# Editing a nanobody against a bacterial acyl-CoA thioesterase

This site on a bacterial acyl-CoA thioesterase poses a mixed chemical problem. A strand offers backbone hydrogen bonds, while nearby helices and loops set oily side chains among charged ones that are costly to bury unpaired. All structures and binding effects here are computed, not measured, and may be mistaken.

Target: MIQNTLPIRVRYADTDKMGVSYYANYFKWFEAGRTEMLRDTGLPYAEIEKEGVALPVTEAHCKYRKPARYDELIRVISRLKEFPRASLRIDYEVFNETGELIAEGYTMHAFINAAGKPVKPPHIFLETLRRFFSDTSRG

Starting nanobody: QLQLVESGGGLVQAGGSMRLSCAASGSSSPKIMGWHRQAPGKQRELVAAIGYRLLILDDSVKGRFTISRDNTKNTVYLQMNSLKVEDTAVYYCARFTPDARDQVDYWGQGTQVTVSS

Folding the sequences together gives this model.
Amino acid sequence: MIQNTLPIRVRYADTDKMGVSYYANYFKWFEAGRTEMLRDTGLPYAEIEKEGVALPVTEAHCKYRKPARYDELIRVISRLKEFPRASLRIDYEVFNETGELIAEGYTMHAFINAAGKPVKPPHIFLETLRRFFSDTSRG
Amino acid sequence: QLQLVESGGGLVQAGGSMRLSCAASGSSSPKIMGWHRQAPGKQRELVAAIGYRLLILDDSVKGRFTISRDNTKNTVYLQMNSLKVEDTAVYYCARFTPDARDQVDYWGQGTQVTVSS
Repeated sequence: MIQNTLPIRVRYADTDKMGVSYYANYFKWFEAGRTEMLRDTGLPYAEIEKEGVALPVTEAHCKYRKPARYDELIRVISRLKEFPRASLRIDYEVFNETGELIAEGYTMHAFINAAGKPVKPPHIFLETLRRFFSDTSRG
Repeated sequence: QLQLVESGGGLVQAGGSMRLSCAASGSSSPKIMGWHRQAPGKQRELVAAIGYRLLILDDSVKGRFTISRDNTKNTVYLQMNSLKVEDTAVYYCARFTPDARDQVDYWGQGTQVTVSS
């Protein structure tokens, strides 16, 4: 399992008049979390794209438990729990400054080529991630 | 040149706890450090690692092992709780650099952990 923790300051631009974040902003925060998780493993998205492979989101889910308010420092925890095979699943938890769980969710991603057809994950993607998984948890 | 020094291994009964330490010495801070283990007749496998914002944990030790870092001492700790006989192995401290996409850059000498039933 790979986990990344990304602190994010809730900005004025993310909130309504009452200082509460619009619900769709959680998906931007999930994207920030998974982007930095992959970067920290040595696999920034730009390197994957150089292989002619895109990683579109095919499913996104967020369960909202508590509001995120203007100027709060939230923590986005992104988890890659399983070594990827045909698809990529990333799970998320969001905590406020007091350690309360305010949201949780997941995203599912496909690997596609420039023609929009499903492909296997690129070799560079699998090679980079294999060193963070045991042989029994890798395919 | 980086040197990795493990300590804290030994003999423990099943259900017990043990804490491993790995001190890194050298001119630069390690980016990712952690432990692999090698049981008799098996290949070396990743147990846990910690980086800047990154935490890696093998599923076999989830909920039982905790990895932490003290950056002021350049030391990484593995707290092992609820130990099982199958946790018996030589535990190696390791460092690797994700930016270079290299394998493990440096290995420690290893420390034996033996869990008796």

Numbering is sequential along each chain. At the start, the binder's CDR2 loop pairs with the backbone of target Met1, Gln3 and Thr5. Binder Ile32, Leu46, Ile56 and Phe96 gather around target Phe132, while CDR3 reaches target Glu47 and Ile124. Each candidate is made from the incumbent, the best design so far.

## R53K/L54I

Variant R53K/L54I gives a large loss in predicted affinity. In the incumbent, Arg53 hydrogen-bonds through its backbone to target Thr5, and Leu54 rests against target Ile2, Asp40 and Thr41. Both edits look conservative, yet the candidate cannot be placed reliably, so its contacts offer no explanation.

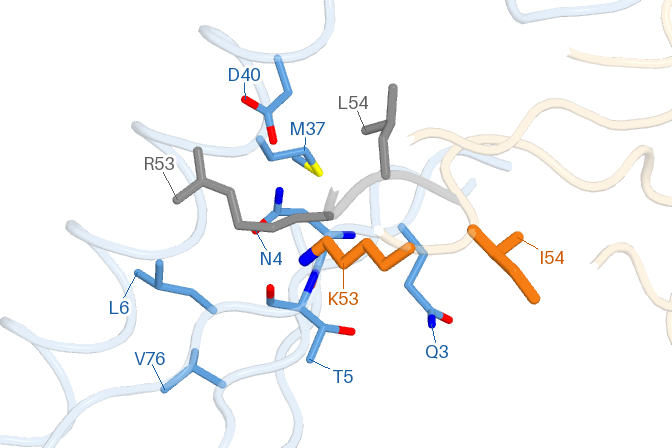
R53K/L54I laid onto the incumbent's pose, with old side chains gray, new ones orange, and target residues including Thr5, Leu6 and Asp40 blue. Here and below, any dashes link polar atoms that lie close in one sampled model; the description keeps to bonds found in a majority of the models.

## A100P/R101H

Introducing A100P/R101H increases predicted affinity. Binder Ala100 has no lasting contact, whereas proline meets target Gly42 and Ile124. Binder His101 trades arginine's salt bridge to target Glu47 for a hydrogen bond, and binder Gln103 and Asp105 engage target Arg131. Proline's rigidity may help arrange CDR3, though neither edit is tested alone. This becomes the incumbent.

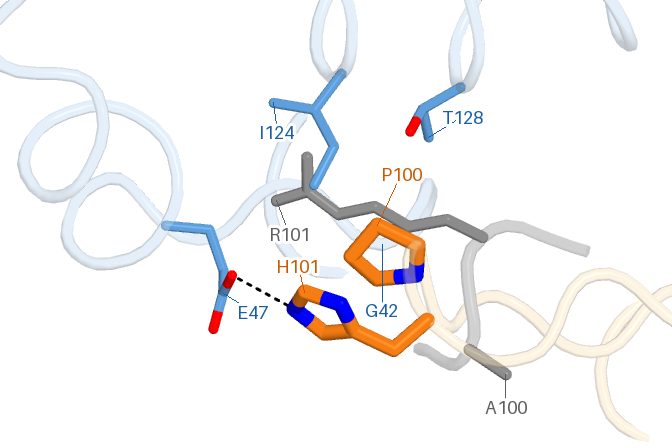
A100P/R101H near target Gly42, Glu47 and Ile124, with the old binder laid onto the new pose.

## I56V/Q103L

With I56V/Q103L, the binder is expected to outbind the incumbent. Its Val56 keeps the contacts with target Ile2 and Phe132. Where its Gln103 meets only target Arg131, leucine also reaches Glu127 and Thr128, plausibly covering the carbon-rich parts of these polar side chains. Both edits carry forward.

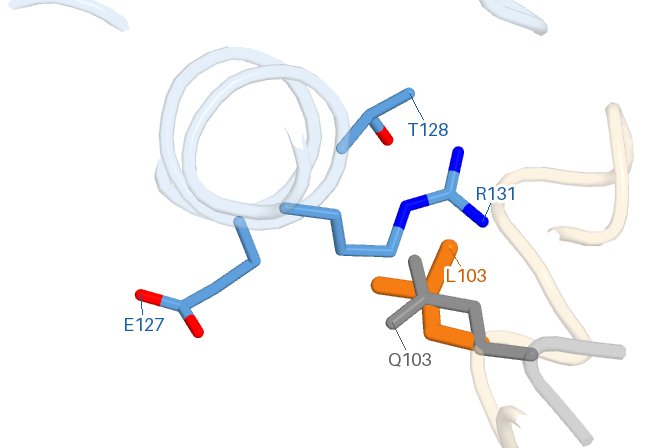
Q103L beside target Glu127, Thr128 and Arg131.

## I32M/H101R

As a result of I32M/H101R, modelled affinity falls sharply. In CDR1, methionine only grazes target Phe132, against which isoleucine sits. The restored arginine gives up histidine's hydrogen bond to target Glu47 without recovering the original salt bridge, perhaps because the loop around it has changed.

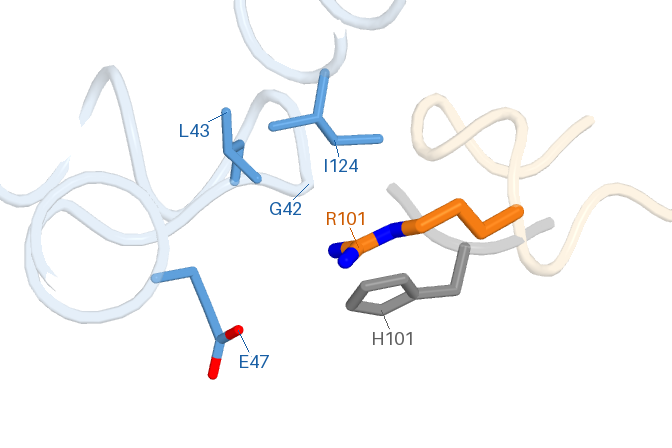
H101R near target Gly42, Glu47 and Ile124.

## L54N/L103D/D105E

The change L54N/L103D/D105E makes the predicted hold much looser, and no dependable pose emerges. The binder loses the leucines that cover target Ile2, Asp40 and Thr41 on one side and Glu127, Thr128 and Arg131 on the other. Polar replacements probably suit these surfaces poorly. The part played by position 105, where the incumbent only brushes target Arg131, is unclear.

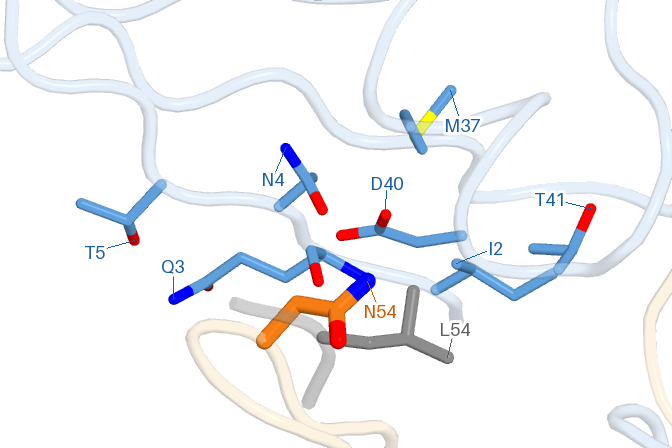
L54N laid onto the incumbent's pose near target Ile2, Asp40 and Thr41.

## L57E/F96I/H101R

L57E/F96I/H101R weakens computed affinity. Binder Glu57 retains the backbone bond to target Met1. Binder Ile96 still touches target Phe132 but lacks phenylalanine's reach to Arg131, and binder Arg101 finds no stable partner in place of histidine's bond. Either loss could contribute.

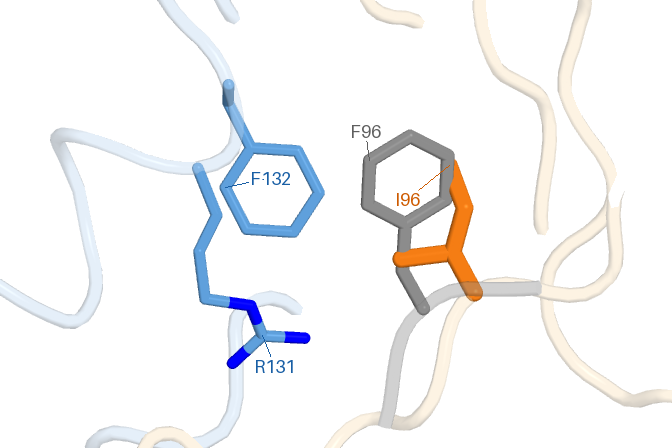
F96I beside target Arg131 and Phe132.

## R53Q/L54F/D58S

Variant R53Q/L54F/D58S brings a large predicted loss. The incumbent's Arg53 by now forms salt bridges with target Glu36 and Asp40, which neutral glutamine cannot make. Binder Ser58 drops aspartate's hydrogen bond to target Ser134. Binder Phe54 reaches target Phe132 as binder Ile32 loses it, which suggests crowding.

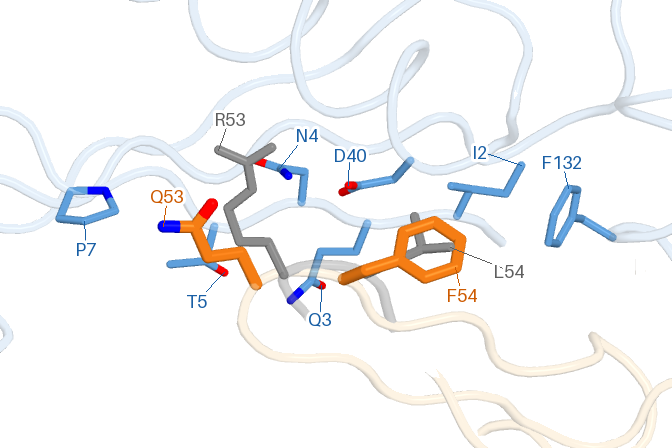
R53Q/L54F near target Ile2, Thr5, Asp40 and Phe132.

## I32F/H101R

Introducing I32F/H101R greatly decreases predicted affinity. Despite its size, binder Phe32 makes less contact with target Phe132 than isoleucine does, so the ring may fit poorly. Arginine again forfeits the bond to target Glu47, leaving two possible causes.

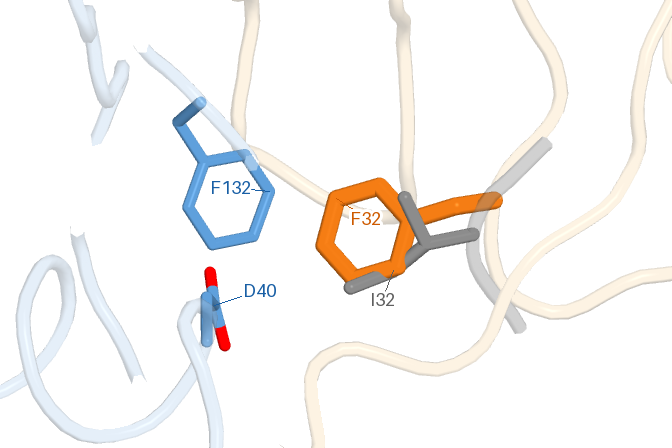
I32F beside target Asp40 and Phe132.

## L55S/L103N

With L55S/L103N, the binder is expected to fall far short of the incumbent, and its placement is uncertain. Serine could in principle keep binder Leu55's backbone bond to target Gln3. Asparagine is probably a poor substitute for leucine's nonpolar surface against target Glu127, Thr128 and Arg131, but the effects cannot be separated.

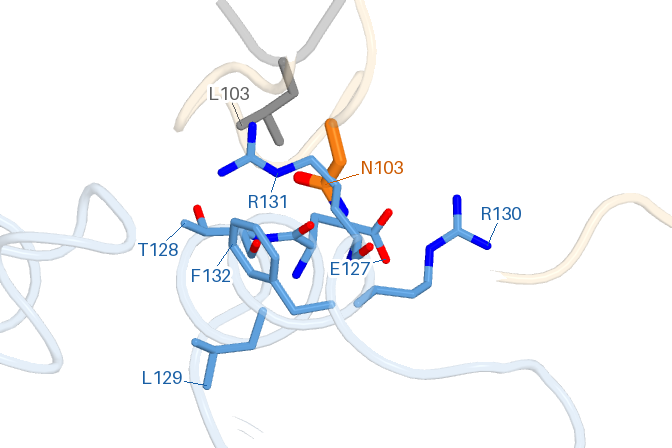
L103N laid onto the incumbent's pose near target Glu127, Thr128 and Arg131.

## T97N/P98T/V104N

As a result of T97N/P98T/V104N, computed affinity increases. Binder position 97 keeps its backbone hydrogen bond to target Arg131, position 98 still only skims target Asp40 and Gly42, and position 104 remains without a regular partner. These contacts do not explain the gain. All three edits join the incumbent.

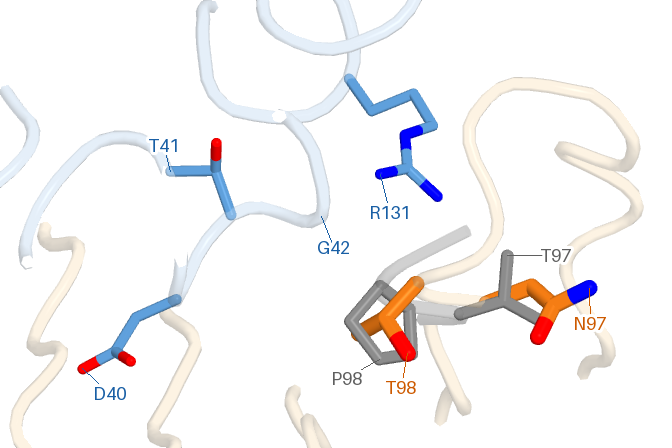
T97N/P98T near target Asp40, Gly42 and Arg131.

## F96Y/L103E

The change F96Y/L103E loosens the modelled hold. Tyrosine preserves phenylalanine's contacts with target Arg131 and Phe132, but glutamate keeps none of leucine's. Repulsion from target Glu127, or the cost of burying a charge, may outweigh any attraction to Arg131.

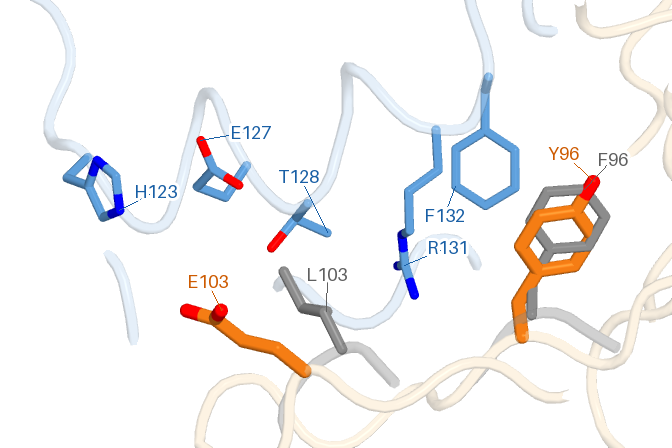
F96Y/L103E near target Glu127, Arg131 and Phe132.

## R53N/P100F

R53N/P100F leaves predicted affinity about as it is. Binder Asn53 keeps the backbone bond to target Thr5 but sheds both salt bridges. Binder Phe100 adds target Leu43, Pro44 and Glu51 to proline's contacts, while binder His101 switches its bond from target Glu47 to Glu51. Gains and losses may cancel, and the incumbent stays.

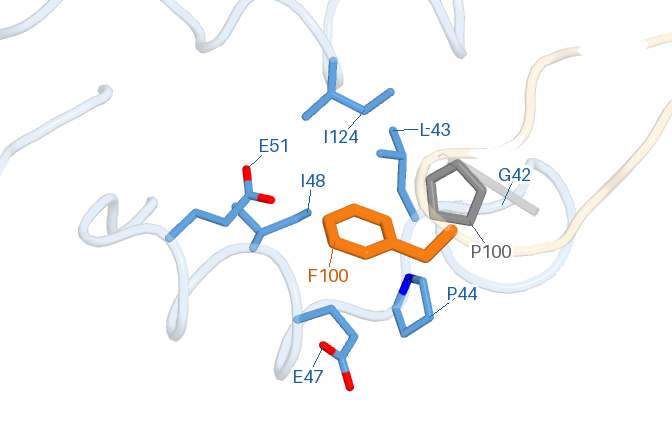
P100F near target Leu43, Pro44, Glu47, Glu51 and Ile124.

## H101I/L103F

Variant H101I/L103F shows a steep drop in predicted affinity. Isoleucine cannot supply histidine's hydrogen bond to target Glu47. Phenylalanine settles against target Ile124 and leaves the patch that leucine covers, suggesting that binder position 103 depends on shape as well as hydrophobicity.

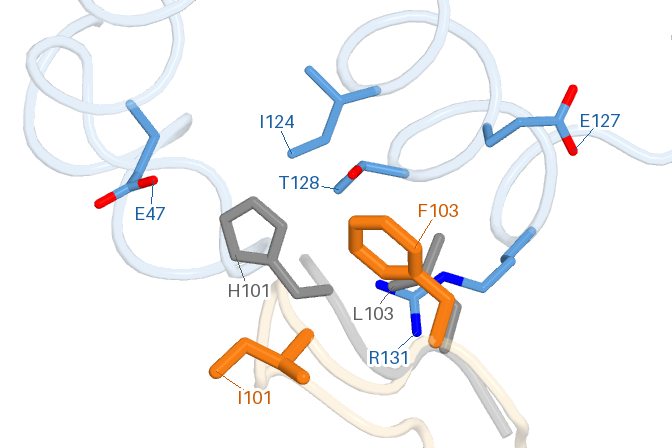
H101I/L103F near target Glu47, Ile124 and Arg131.

## S28I/L57E

Introducing S28I/L57E decreases modelled affinity. Binder position 28 has no persistent contact before or after, and position 57 keeps its bond to target Met1. Elsewhere, binder Leu46, Ala49 and Leu54 lose contact with target Phe133, Phe132 and Asp40 respectively, so the effect may be indirect.

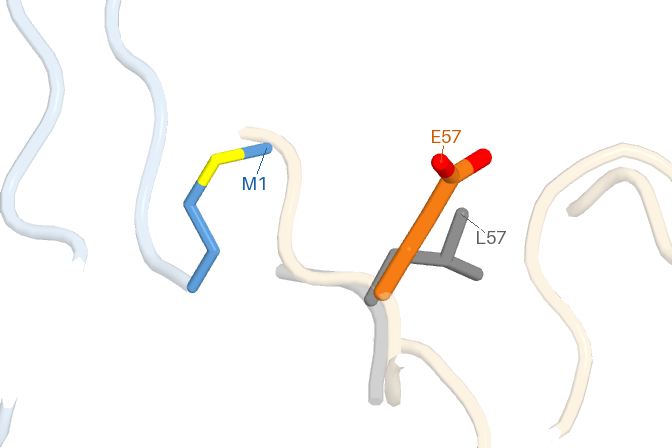
L57E beside target Met1.

## L54Y/F96H

With L54Y/F96H, the binder is predicted to trail the incumbent by a wide margin. Tyrosine brings bulk where leucine fits against target Ile2, Asp40 and Thr41, and histidine puts a more polar ring where phenylalanine meets target Arg131 and Phe132. Either could be disruptive, but there is no trustworthy pose to check.

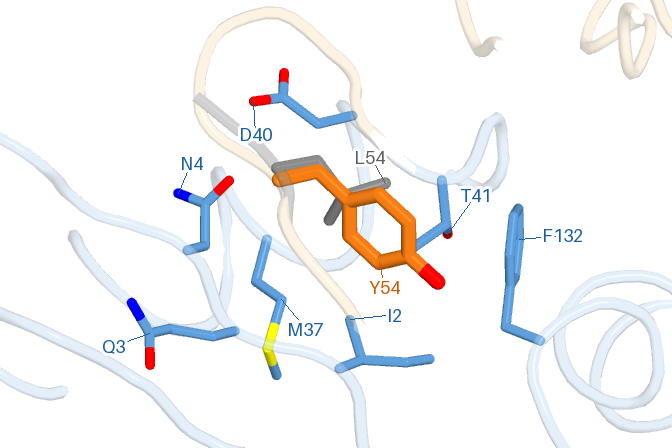
L54Y laid onto the incumbent's pose near target Ile2, Asp40 and Thr41.

## I32L/L57E

After I32L/L57E, computed affinity roughly holds. Binder Leu32 loses target Thr41 but stays against Phe132, which methionine and phenylalanine only graze. Binder Glu57 again keeps its backbone bond. A few other contacts lapse, and the incumbent remains.

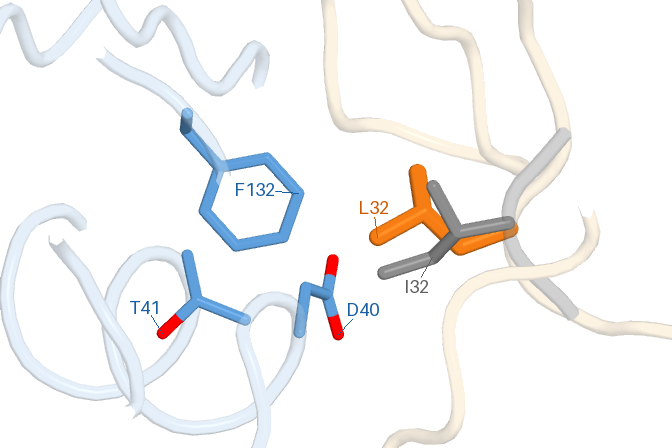
I32L near target Asp40, Thr41 and Phe132.

## L57E/D99N

The change L57E/D99N makes the predicted hold neither clearly tighter nor looser. Neither aspartate nor asparagine at binder position 99 steadily engages the target. The bond to target Met1 uses only backbone atoms, which may be why glutamate can be tolerated at binder position 57. Neither edit is kept.

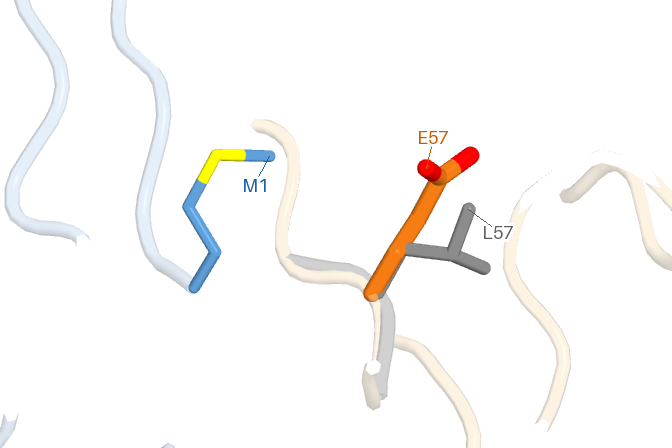
L57E next to target Met1.

## The resulting design

The best design carries I56V/T97N/P98T/A100P/R101H/Q103L/V104N. It is predicted to bind far better than the start, with a confidently modelled interface.

Final nanobody: QLQLVESGGGLVQAGGSMRLSCAASGSSSPKIMGWHRQAPGKQRELVAAIGYRLLVLDDSVKGRFTISRDNTKNTVYLQMNSLKVEDTAVYYCARFNTDPHDLNDYWGQGTQVTVSS

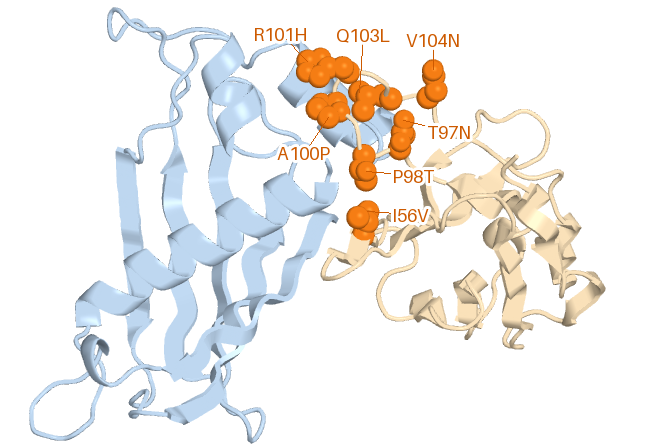
The final complex, with the target pale blue, the binder pale orange and side chains that differ from the start as orange spheres.

## What this target wants from a binder

Every candidate combines edits, so preferences at single positions are inferences. The predictions favor a binder whose backbone at 53, 55 and 57 pairs with the target's first strand, and whose nonpolar side chains surround target Phe132: isoleucine or leucine at 32, leucine at 46, valine or isoleucine at 56, and phenylalanine at 96. They also favor binder Leu54, since every candidate replacing it fares far worse. Binder Arg53 complements target Glu36 and Asp40, although asparagine is tolerated alongside P100F.

In CDR3, the predictions favor a ring at 100 against target Ile124, histidine at 101 to hydrogen-bond with a target glutamate, and leucine at 103 across target Glu127, Thr128 and Arg131. The backbone bond at binder position 97 and a salt bridge from Asp105 hold that same arginine. The predictions argue against polar or aromatic residues at 103, arginine or isoleucine at 101 in the edited loop, and extra bulk at 32 or 54.